The target is an NAD-binding protein from Alphaproteobacteria, or possibly one domain of it.

Target sequence: MVGERPPAANLLKLCGNFMVASAIEALGEAMTLAQKGGLAPETLVDLLTEVLPHPVYETYGRLMQTRRFSPPGFAAPLGLKDVDLIAAAAASLQTPMPLLGVVQGHLLSLLAQEGHDIDWSAILLPIERAAAVGPPAAHI

Starting binder sequence: MTIAEIYAELALAIIKYKREGATPESAKEFAKTLKELRKEVEEIKAQGLEDEKGDIYLLFIDIDWYLDKLAKMQ

Predicted complex (target, then binder):
């Protein structure tokens, strides 16, 4: 990889996937904050559907709100593979990406705690855990 | 087409549609392009490559979101 650049279309896709992963992180953090403050996650997603109408926020907002992480649409191990590809491109172009490290950390926590057959938007779970907020358990 | 090429063509189609002012003619052309790209994604999906499933999912989310928006503009 040293001395080589990805083709322009591949780099555009990597940047796009970074934006999706970052939106999922931001949604998870915002939803956790709202829940700590006594707002239902559905209220936040309803608002975002109106003020930021975009397929990423609508799809992942609803996945997180309903916790429909299995079966995955985008499996967490493939999400971590994308993080590695983005990191390699960043290294080859000397482009610091601190938010990518945050996403990686949450993906690693997710894989360690919840297993591999889960959507990458389930990084909501380690975000909630860090704030002492938990999902409604099916059983405790 | 590759996943990256479809992604780039989708981005270009969205940009063109927005620049043209969302007229009935530009919406029709945009819908045509979205359907063509969707067919390309379906062909890649049919290959069954496990490593591409996440990117395929994201492309369907984007394409189908815009197709739904265009259908609701009638």
């Amino acid at each position: 990889m040293v001395g080589e650049r990805p083709p322009a279309a591949n780099l555009l896709k990597l940047c796009g996937n970074f934006m999706v992963a970052s939106a999922i992180e931001a949604l998870g953090e915002a939803m956790t904050l709202a829940q700590k403050g006594g707002l239902a996650p559905e209220t936040l997603v309803d608002l975002l559907t109106e003020v930021l109408p975009h397929p990423v926020y609508e799809t992942y907002g609803r996945l997180m709100q309903t916790r429909r992480f299995s079966p995955p649409g985008f499996a967490a191990p493939l999400g971590l593979k994308d993080v590695d590809l983005i990191a390699a491109a960043a290294a080859s172009l000397q482009t610091p990406m601190p938010l990518l490290g945050v996403v990686q950390g949450h993906l690693l926590s997710l894989l360690a705690q919840e297993g591999h057959d889960i959507d990458w938007s389930a990084i909501l779970l380690p975000i909630e855990r860090a704030a002492a907020v938990g999902p409604p358990a099916a059983h405790i | 087409m590759t996943i990256a090429e479809i992604y780039a063509e989708l981005a270009l189609a969205i940009i063109k549609y927005k620049r043209e002012g969302a007229t009935p003619e530009s919406a029709k052309e945009f819908a045509k392009t979205l359907k063509e790209l969707r067919k390309e994604v379906e062909e890649i999906k049919a290959q069954g490559l496990e490593d591409e499933k996440g990117d395929i999912y994201l492309l369907f989310i984007d394409i189908d979101w815009y197709l739904d928006k265009l259908a609701k503009m009638q």

Nothing here is measured in a lab: the structures are computed, and every effect is judged by how a structure prediction model scores the interface.

The first variant changes alanine 8 to methionine in the binder's first helix, and the replacement is predicted to be tolerated. Ala8 only grazes the target's Ala9 and Leu12, whereas the longer methionine packs against both. Nonpolar side chains suit each other, but this added contact brings no clear gain, so the starting design remains the running best.

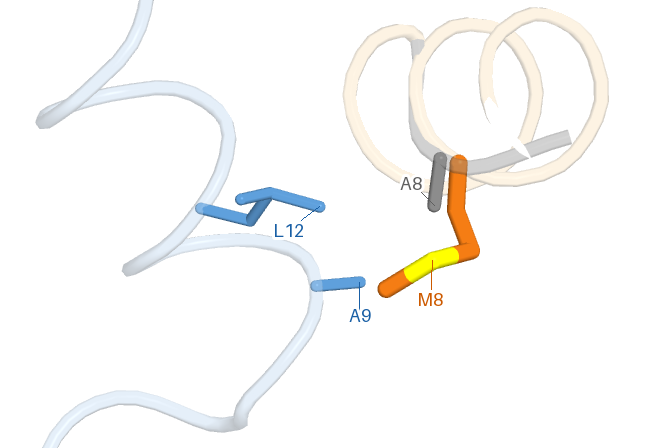
Alanine 8 to methionine beside the target's Ala9 and Leu12, with the old side chain in gray, the new one in orange and target residues in blue. The close-ups each come from a single predicted structure, whose polar contacts are dashed; the text goes by what most predictions agree on, which may be fewer bonds.

Changing glutamate 50 to lysine, in the binder's third helix, makes the modelled interaction much weaker. Glu50 just brushes the target's Leu78, and with lysine the binder can no longer be placed with confidence. So faint a contact does not explain the loss. The reversed charge may be unwelcome in the region of the target's Lys81, but that is a guess.

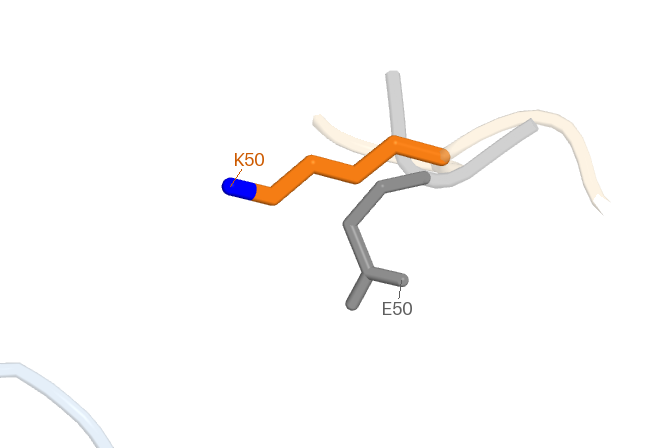
Glutamate 50 to lysine, overlaid on the earlier design's pose, with no target residue near enough to be drawn.

A variant with isoleucine 61 to tryptophan, also in the third helix, ranks far lower. Ile61 rests against Pro55 and Thr59 on a target helix, while the tryptophan variant has no reliable binding position. A large, rigid double ring probably cannot fit the space that isoleucine occupies.

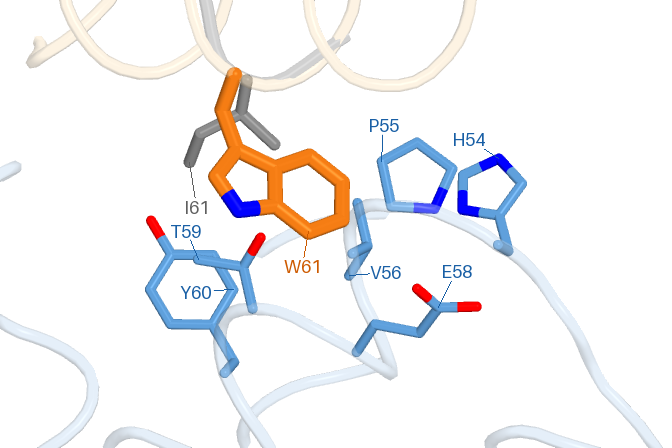
Isoleucine 61 to tryptophan, overlaid on the earlier design's pose, among the target's His54, Pro55, Val56, Glu58, Thr59 and Tyr60.

Two third-helix replacements come together, aspartate 51 to valine and lysine 53 to phenylalanine, and the rank is about unchanged. The binder's Asp51 forms a salt bridge with the target's Lys81, but valine only skims Lys81 and Leu78. The binder's Lys53 lightly touches the target's Gly73 and Leu78, and phenylalanine keeps only the touch on Gly73. Either the salt bridge contributes little or the two replacements offset each other.

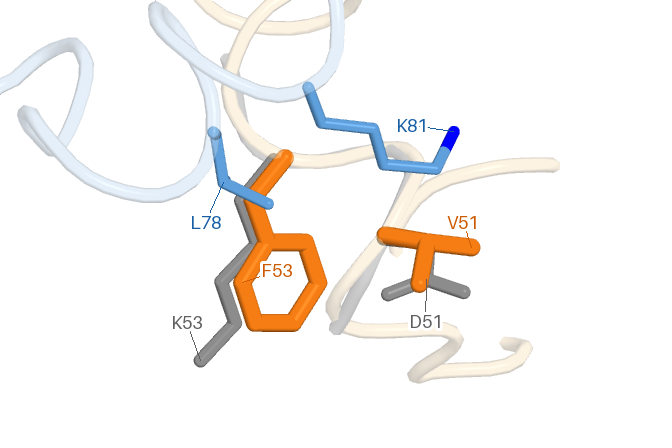
Aspartate 51 to valine and lysine 53 to phenylalanine, with the target's Leu78 and Lys81.

On its own, aspartate 51 to threonine is predicted to be tolerated. The uncharged threonine gives up the salt bridge and makes only glancing contact with the target's Leu78 and Lys81. This isolates position 51 and suggests that its charge pair is dispensable, as salt bridges exposed to water often are. The running best keeps Asp51.

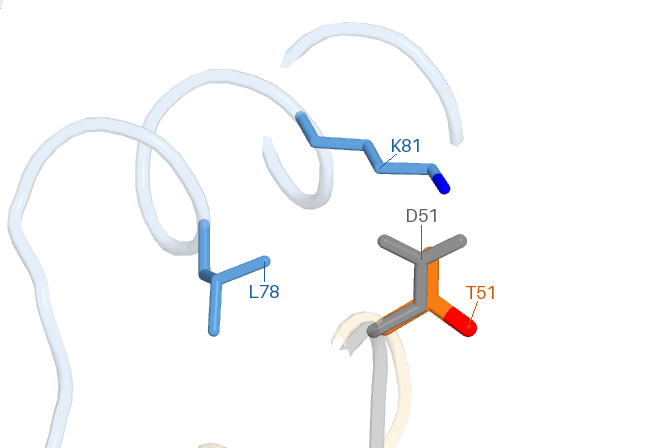
Aspartate 51 to threonine near the target's Leu78 and Lys81.

Pairing alanine 4 to leucine in the first helix with tyrosine 57 to aspartate in the third gives a binder predicted to bind far more weakly. Ala4 sits snugly against the target's Ala9, Asn10 and Lys13, and Tyr57 lies on the target loop at Gly73 and Phe74. The variant's placement is too uncertain to read new contacts. Leucine may crowd a spot sized for a methyl group, and aspartate puts a charge where a ring packed. Either or both could be responsible.

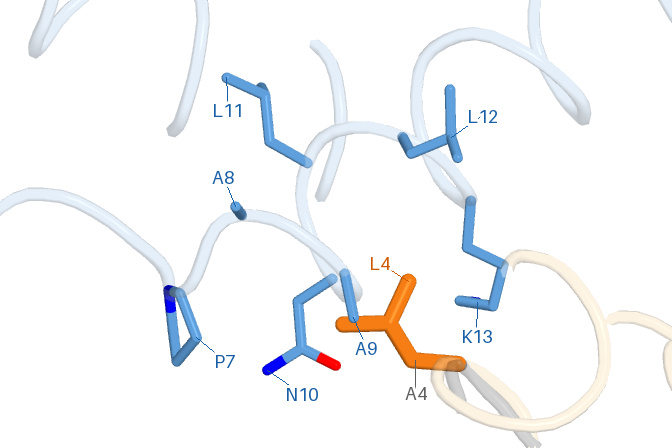
Alanine 4 to leucine, overlaid on the earlier design's pose, near target residues including Ala9, Asn10 and Lys13.

With aspartate 55 to alanine, in the third helix, the design is far inferior by the score. Asp55 packs against the target's Lys13, forms a salt bridge with it and hydrogen bonds to the target's Asn17. Alanine has no polar group and hardly reaches the target's Lys13 and Phe74. It does remove a negative charge lying close to the target's Asp82, but the lost polar bonds appear to matter much more. Compare the binder's Asp51: two salt bridges can differ greatly in value.

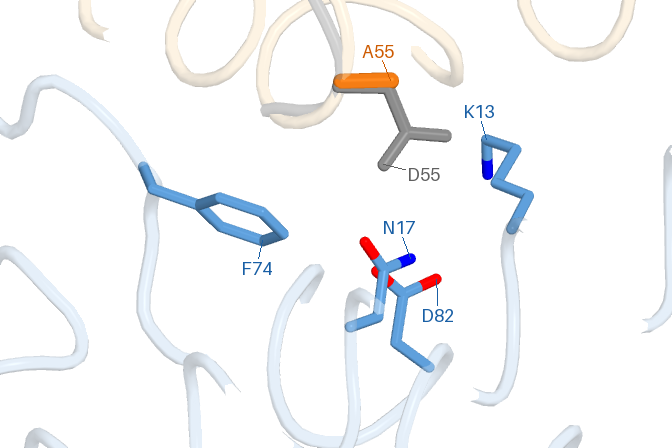
Aspartate 55 to alanine, with the target's Lys13, Asn17, Phe74 and Asp82.

Isoleucine 61 to leucine leaves the modelled interaction about as strong as before. Leucine packs on the same target residues, Pro55 and Thr59. The two side chains are equal in size and both nonpolar, so the position of the branch seems to matter little here.

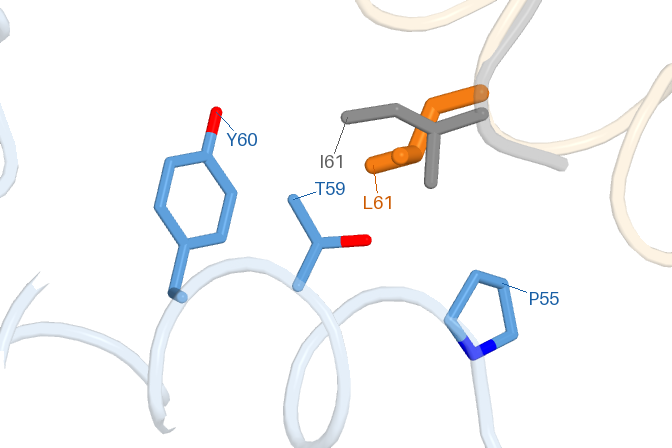
Isoleucine 61 to leucine beside the target's Pro55, Thr59 and Tyr60.

Combining aspartate 55 to phenylalanine with tyrosine 57 to glutamine is predicted to be severely damaging, and no dependable arrangement of the complex emerges. Phenylalanine cannot reproduce the binder's polar bonds to the target's Lys13 and Asn17, and glutamine takes the ring away from the target's Gly73 and Phe74. The earlier alanine variant suggests that losing Asp55 could be enough, so this result says little about glutamine at 57.

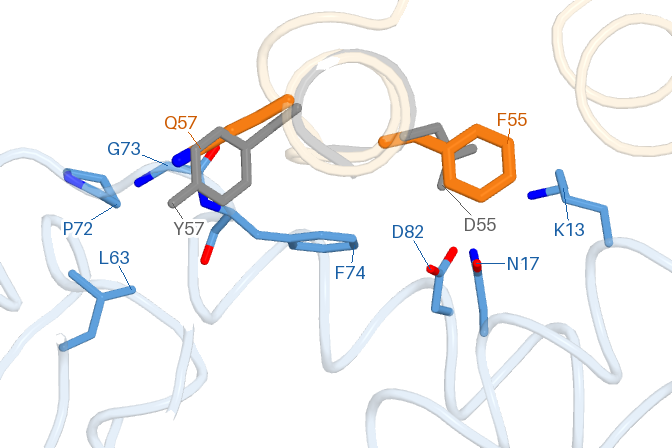
Aspartate 55 to phenylalanine and tyrosine 57 to glutamine, overlaid on the earlier design's pose, with target residues including Lys13, Asn17, Gly73 and Phe74.

The next variant carries glutamate 5 to methionine in the first helix and isoleucine 61 to serine in the third, and it ranks much lower. Glu5 makes only marginal contact with the target's Ala9, while Ile61 covers the target's Pro55 and Thr59. The variant yields no trustworthy pose. A small, polar serine would plausibly leave that patch unfilled, although its effect cannot be separated from the replacement at 5.

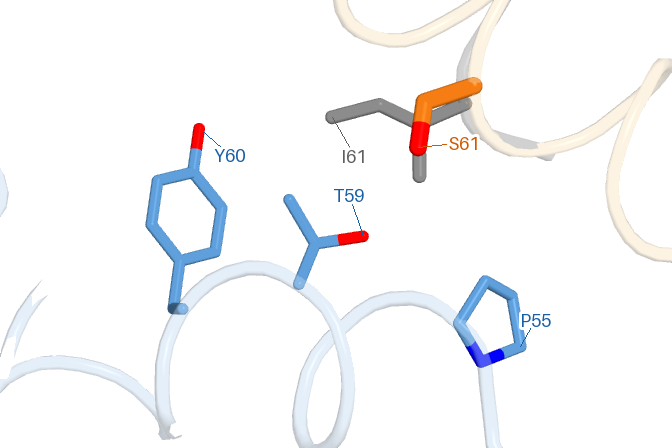
Isoleucine 61 to serine, overlaid on the earlier design's pose, by the target's Pro55, Thr59 and Tyr60.

When the replacement is isoleucine 61 to methionine, the modelled interaction gets stronger. Methionine keeps the packing on the target's Pro55 and Thr59 and extends it to Val56 and Tyr60, although the binder's Trp65 stops packing on the target's Glu58. A slender, flexible chain can probably reach surface that isoleucine and leucine miss, without the bulk of tryptophan. This variant becomes the running best.

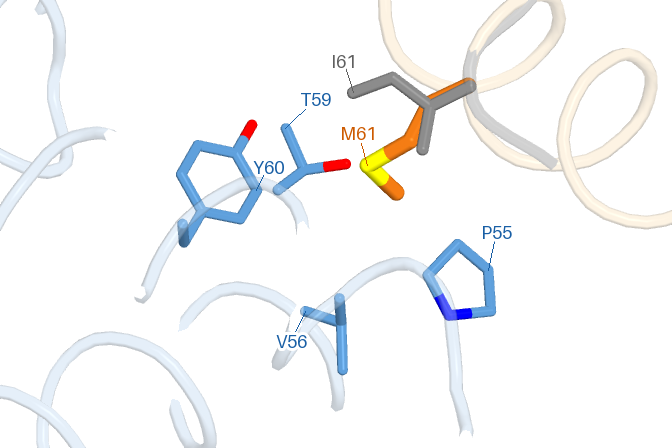
Isoleucine 61 to methionine against the target's Pro55, Val56, Thr59 and Tyr60.

Leucine 49 to isoleucine, in a binder loop, ranks level with the new running best. Neither side chain has a lasting contact with the target, which fits a neutral result for so mild a swap. Leu49 stays.

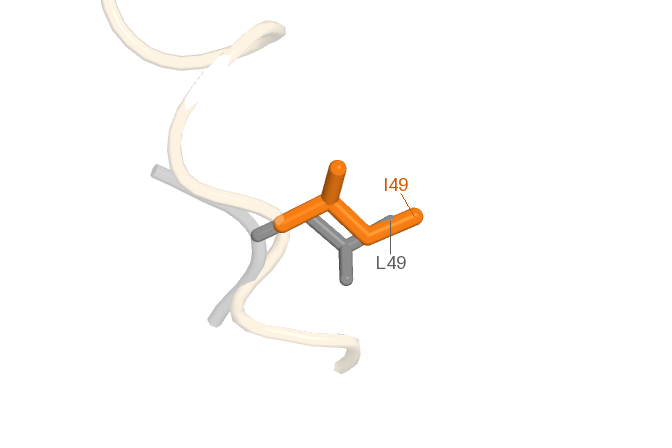
Leucine 49 to isoleucine, with no target residue within drawing range.

Changing tyrosine 57 to tryptophan makes no clear difference to predicted binding. In the running best, Tyr57 packs only on the target's Gly73. The larger ring keeps that contact and spreads onto the target's Thr59, Tyr60 and Leu63, while the binder's Met61 loses its packing on the target's Val56. The gain and loss may cancel, and the replacement is not carried forward.

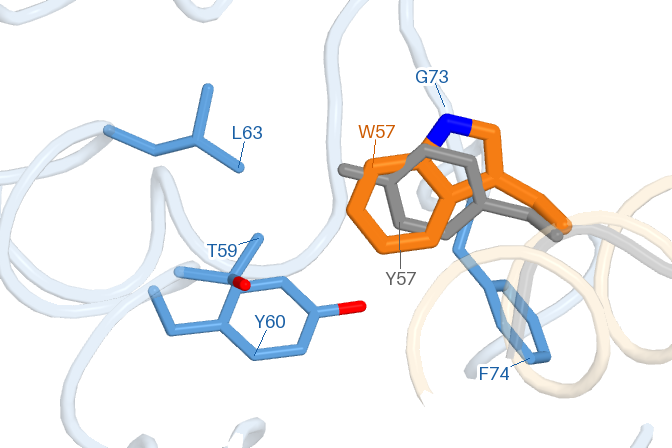
Tyrosine 57 to tryptophan, with the target's Thr59, Tyr60, Leu63, Gly73 and Phe74.

Alanine 11 to methionine, in the first helix, is predicted to be advantageous. Ala11 grazes the target's Leu12, yet the methionine has no consistent contact with the target, so the contacts do not account for the gain. An effect on the binder's own packing is one possibility. Met11 joins Met61 in the running best.

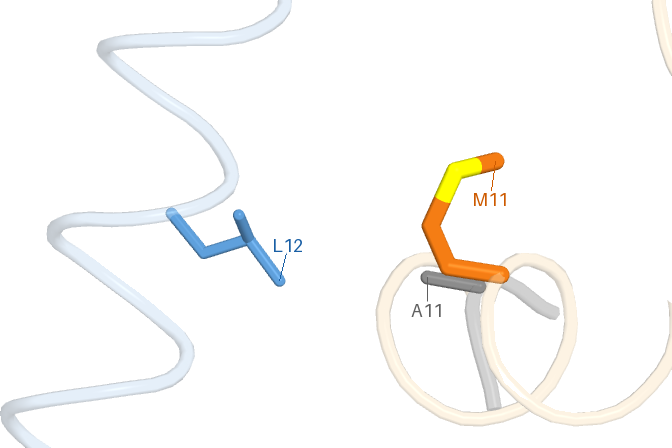
Alanine 11 to methionine near the target's Leu12.

A variant with isoleucine 15 to alanine in the first helix and tyrosine 57 to phenylalanine in the third is predicted to bind more tightly. Position 15 has no stable target contact before or after, and Phe57 lies on the target's Gly73 as tyrosine did, so that packing needs no hydroxyl. The new contacts appear elsewhere: the binder's Tyr7 reaches the target's Gly16, its Met11 packs on the target's Leu12, and its Trp65 regains packing on the target's Glu58. The binder may be settling a little differently, but neither replacement can be credited alone. Both enter the running best.

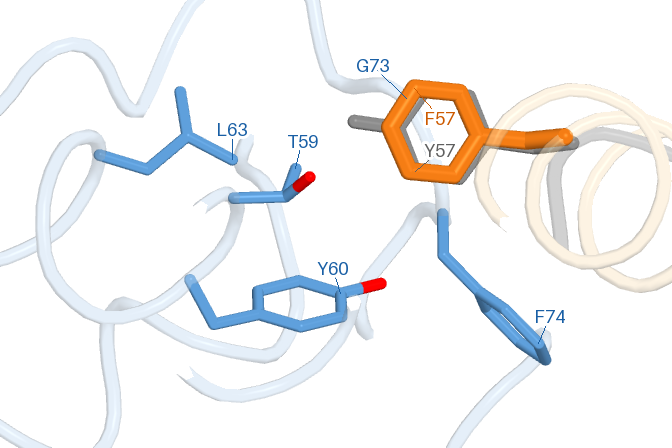
Tyrosine 57 to phenylalanine, with the target's Thr59, Tyr60, Leu63, Gly73 and Phe74.

The rank holds steady with phenylalanine 30 to leucine, in the binder's second helix. Neither residue keeps in contact with the target. The binder's Trp65 again loses its packing on the target's Glu58, which suggests that this contact can come and go at little cost. Phe30 is retained.

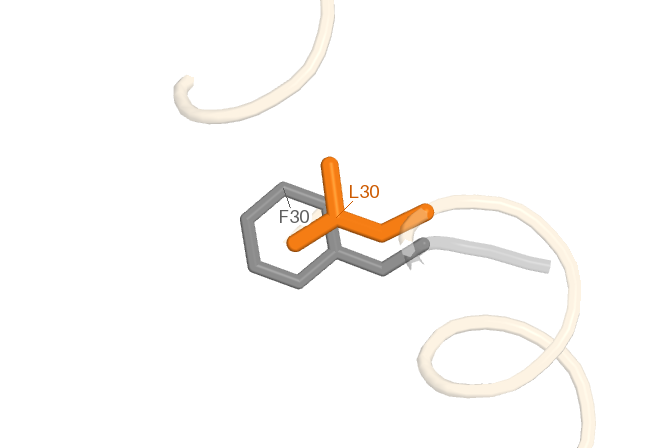
Phenylalanine 30 to leucine, with no target residue close enough to show.

Isoleucine 3 to threonine, near the start of the first helix, is predicted to be tolerated. Ile3 packs on the target's Lys13, whose long side chain offers nonpolar surface as well as a charge. The smaller, more polar threonine lets go, while the binder's Ala4 picks up packing on that lysine and perhaps compensates. The running best is unchanged.

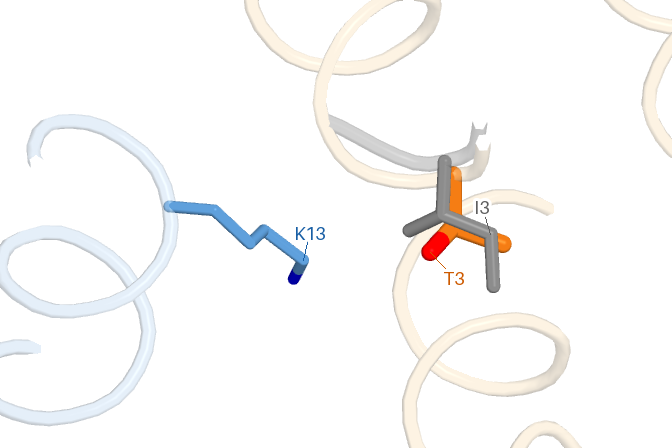
Isoleucine 3 to threonine beside the target's Lys13.

Together, isoleucine 3 to valine and alanine 22 to proline are neither superior nor inferior by the score. The shorter valine only brushes the target's Lys13, and position 22, in a binder loop, has no persistent target contact with either residue. As with threonine, close packing from position 3 seems optional. Neither replacement is kept.

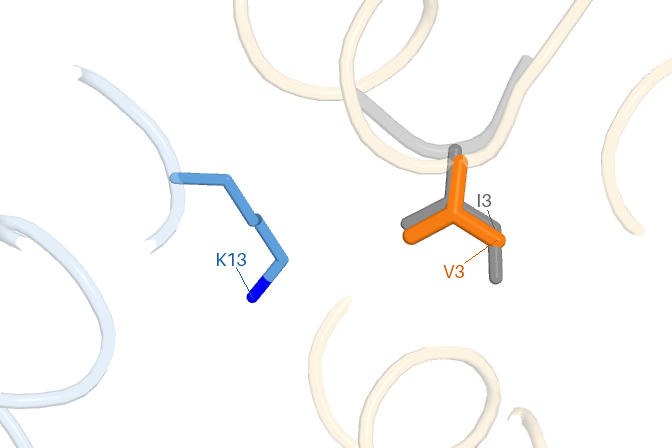
Isoleucine 3 to valine beside the target's Lys13.

Aspartate 62 to tyrosine, in the third helix, ranks about the same as the running best. Asp62 scarcely meets the target's Pro55, whereas the tyrosine ring packs on Pro55 and Val56. Meanwhile the binder's Tyr7 loses its packing on the target's Gly16, and its Met11 no longer packs on the target's Leu12. Contact gained by one helix may be paid for by the other, and Asp62 stays.

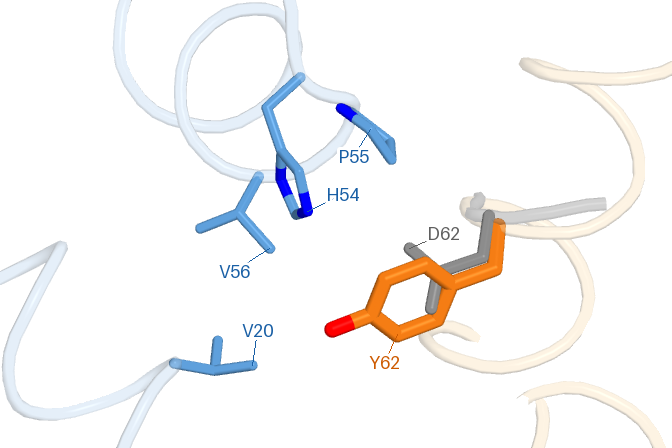
Aspartate 62 to tyrosine, with the target's Val20, His54, Pro55 and Val56.

The best design overall carries alanine 11 to methionine, isoleucine 15 to alanine, tyrosine 57 to phenylalanine and isoleucine 61 to methionine. It ranks far higher than the starting design, and its interface is predicted with confidence.

Final binder sequence: MTIAEIYAELMLAIAKYKREGATPESAKEFAKTLKELRKEVEEIKAQGLEDEKGDIFLLFMDIDWYLDKLAKMQ

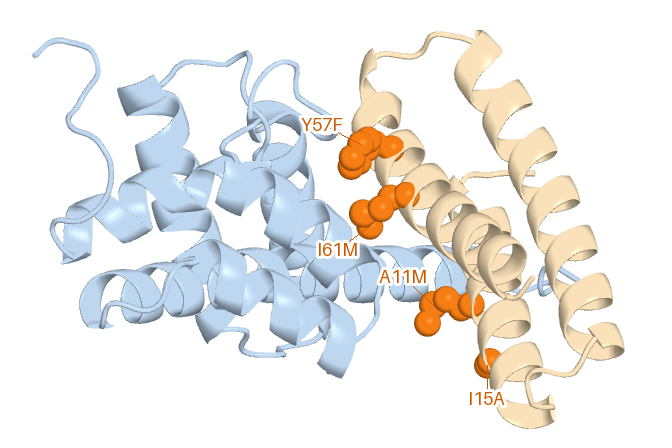
The whole final complex, with the target in pale blue, the binder in pale orange and the side chains that differ from the start as orange spheres.

For this target, the predictions favor a binder whose third helix combines a polar anchor with well-fitted nonpolar packing. The anchor is Asp55, bonded to the target's Lys13 and Asn17. Position 61 needs a medium-sized nonpolar side chain against the target's Pro55, Val56, Thr59 and Tyr60, with methionine preferred to isoleucine or leucine. At 57, aromatic rings are all accommodated over the target's Gly73. The binder's Leu58, on the target's Tyr60 and Phe74, and its Trp65, on the target's Pro53, His54, Pro55 and Glu58, complete this face, though neither is tested by replacement.

On the first helix, the favored design has a small Ala4 against the target's Ala9 and Asn10, Tyr7 across the target's Leu12, Lys13 and Gly16, and Met11 by the target's Leu12. Ala15 is supported only in combination with Phe57. Binder positions 3 and 51 are forgiving, and larger side chains at 8, 57 or 62 add contact without a predicted gain.

The predictions argue against removing Asp55, placing tryptophan at 61 or putting lysine at 50. Leucine at 4, methionine at 5, aspartate or glutamine at 57 and serine at 61 also call for caution, although each appears only in a paired variant where the cause of the loss remains uncertain.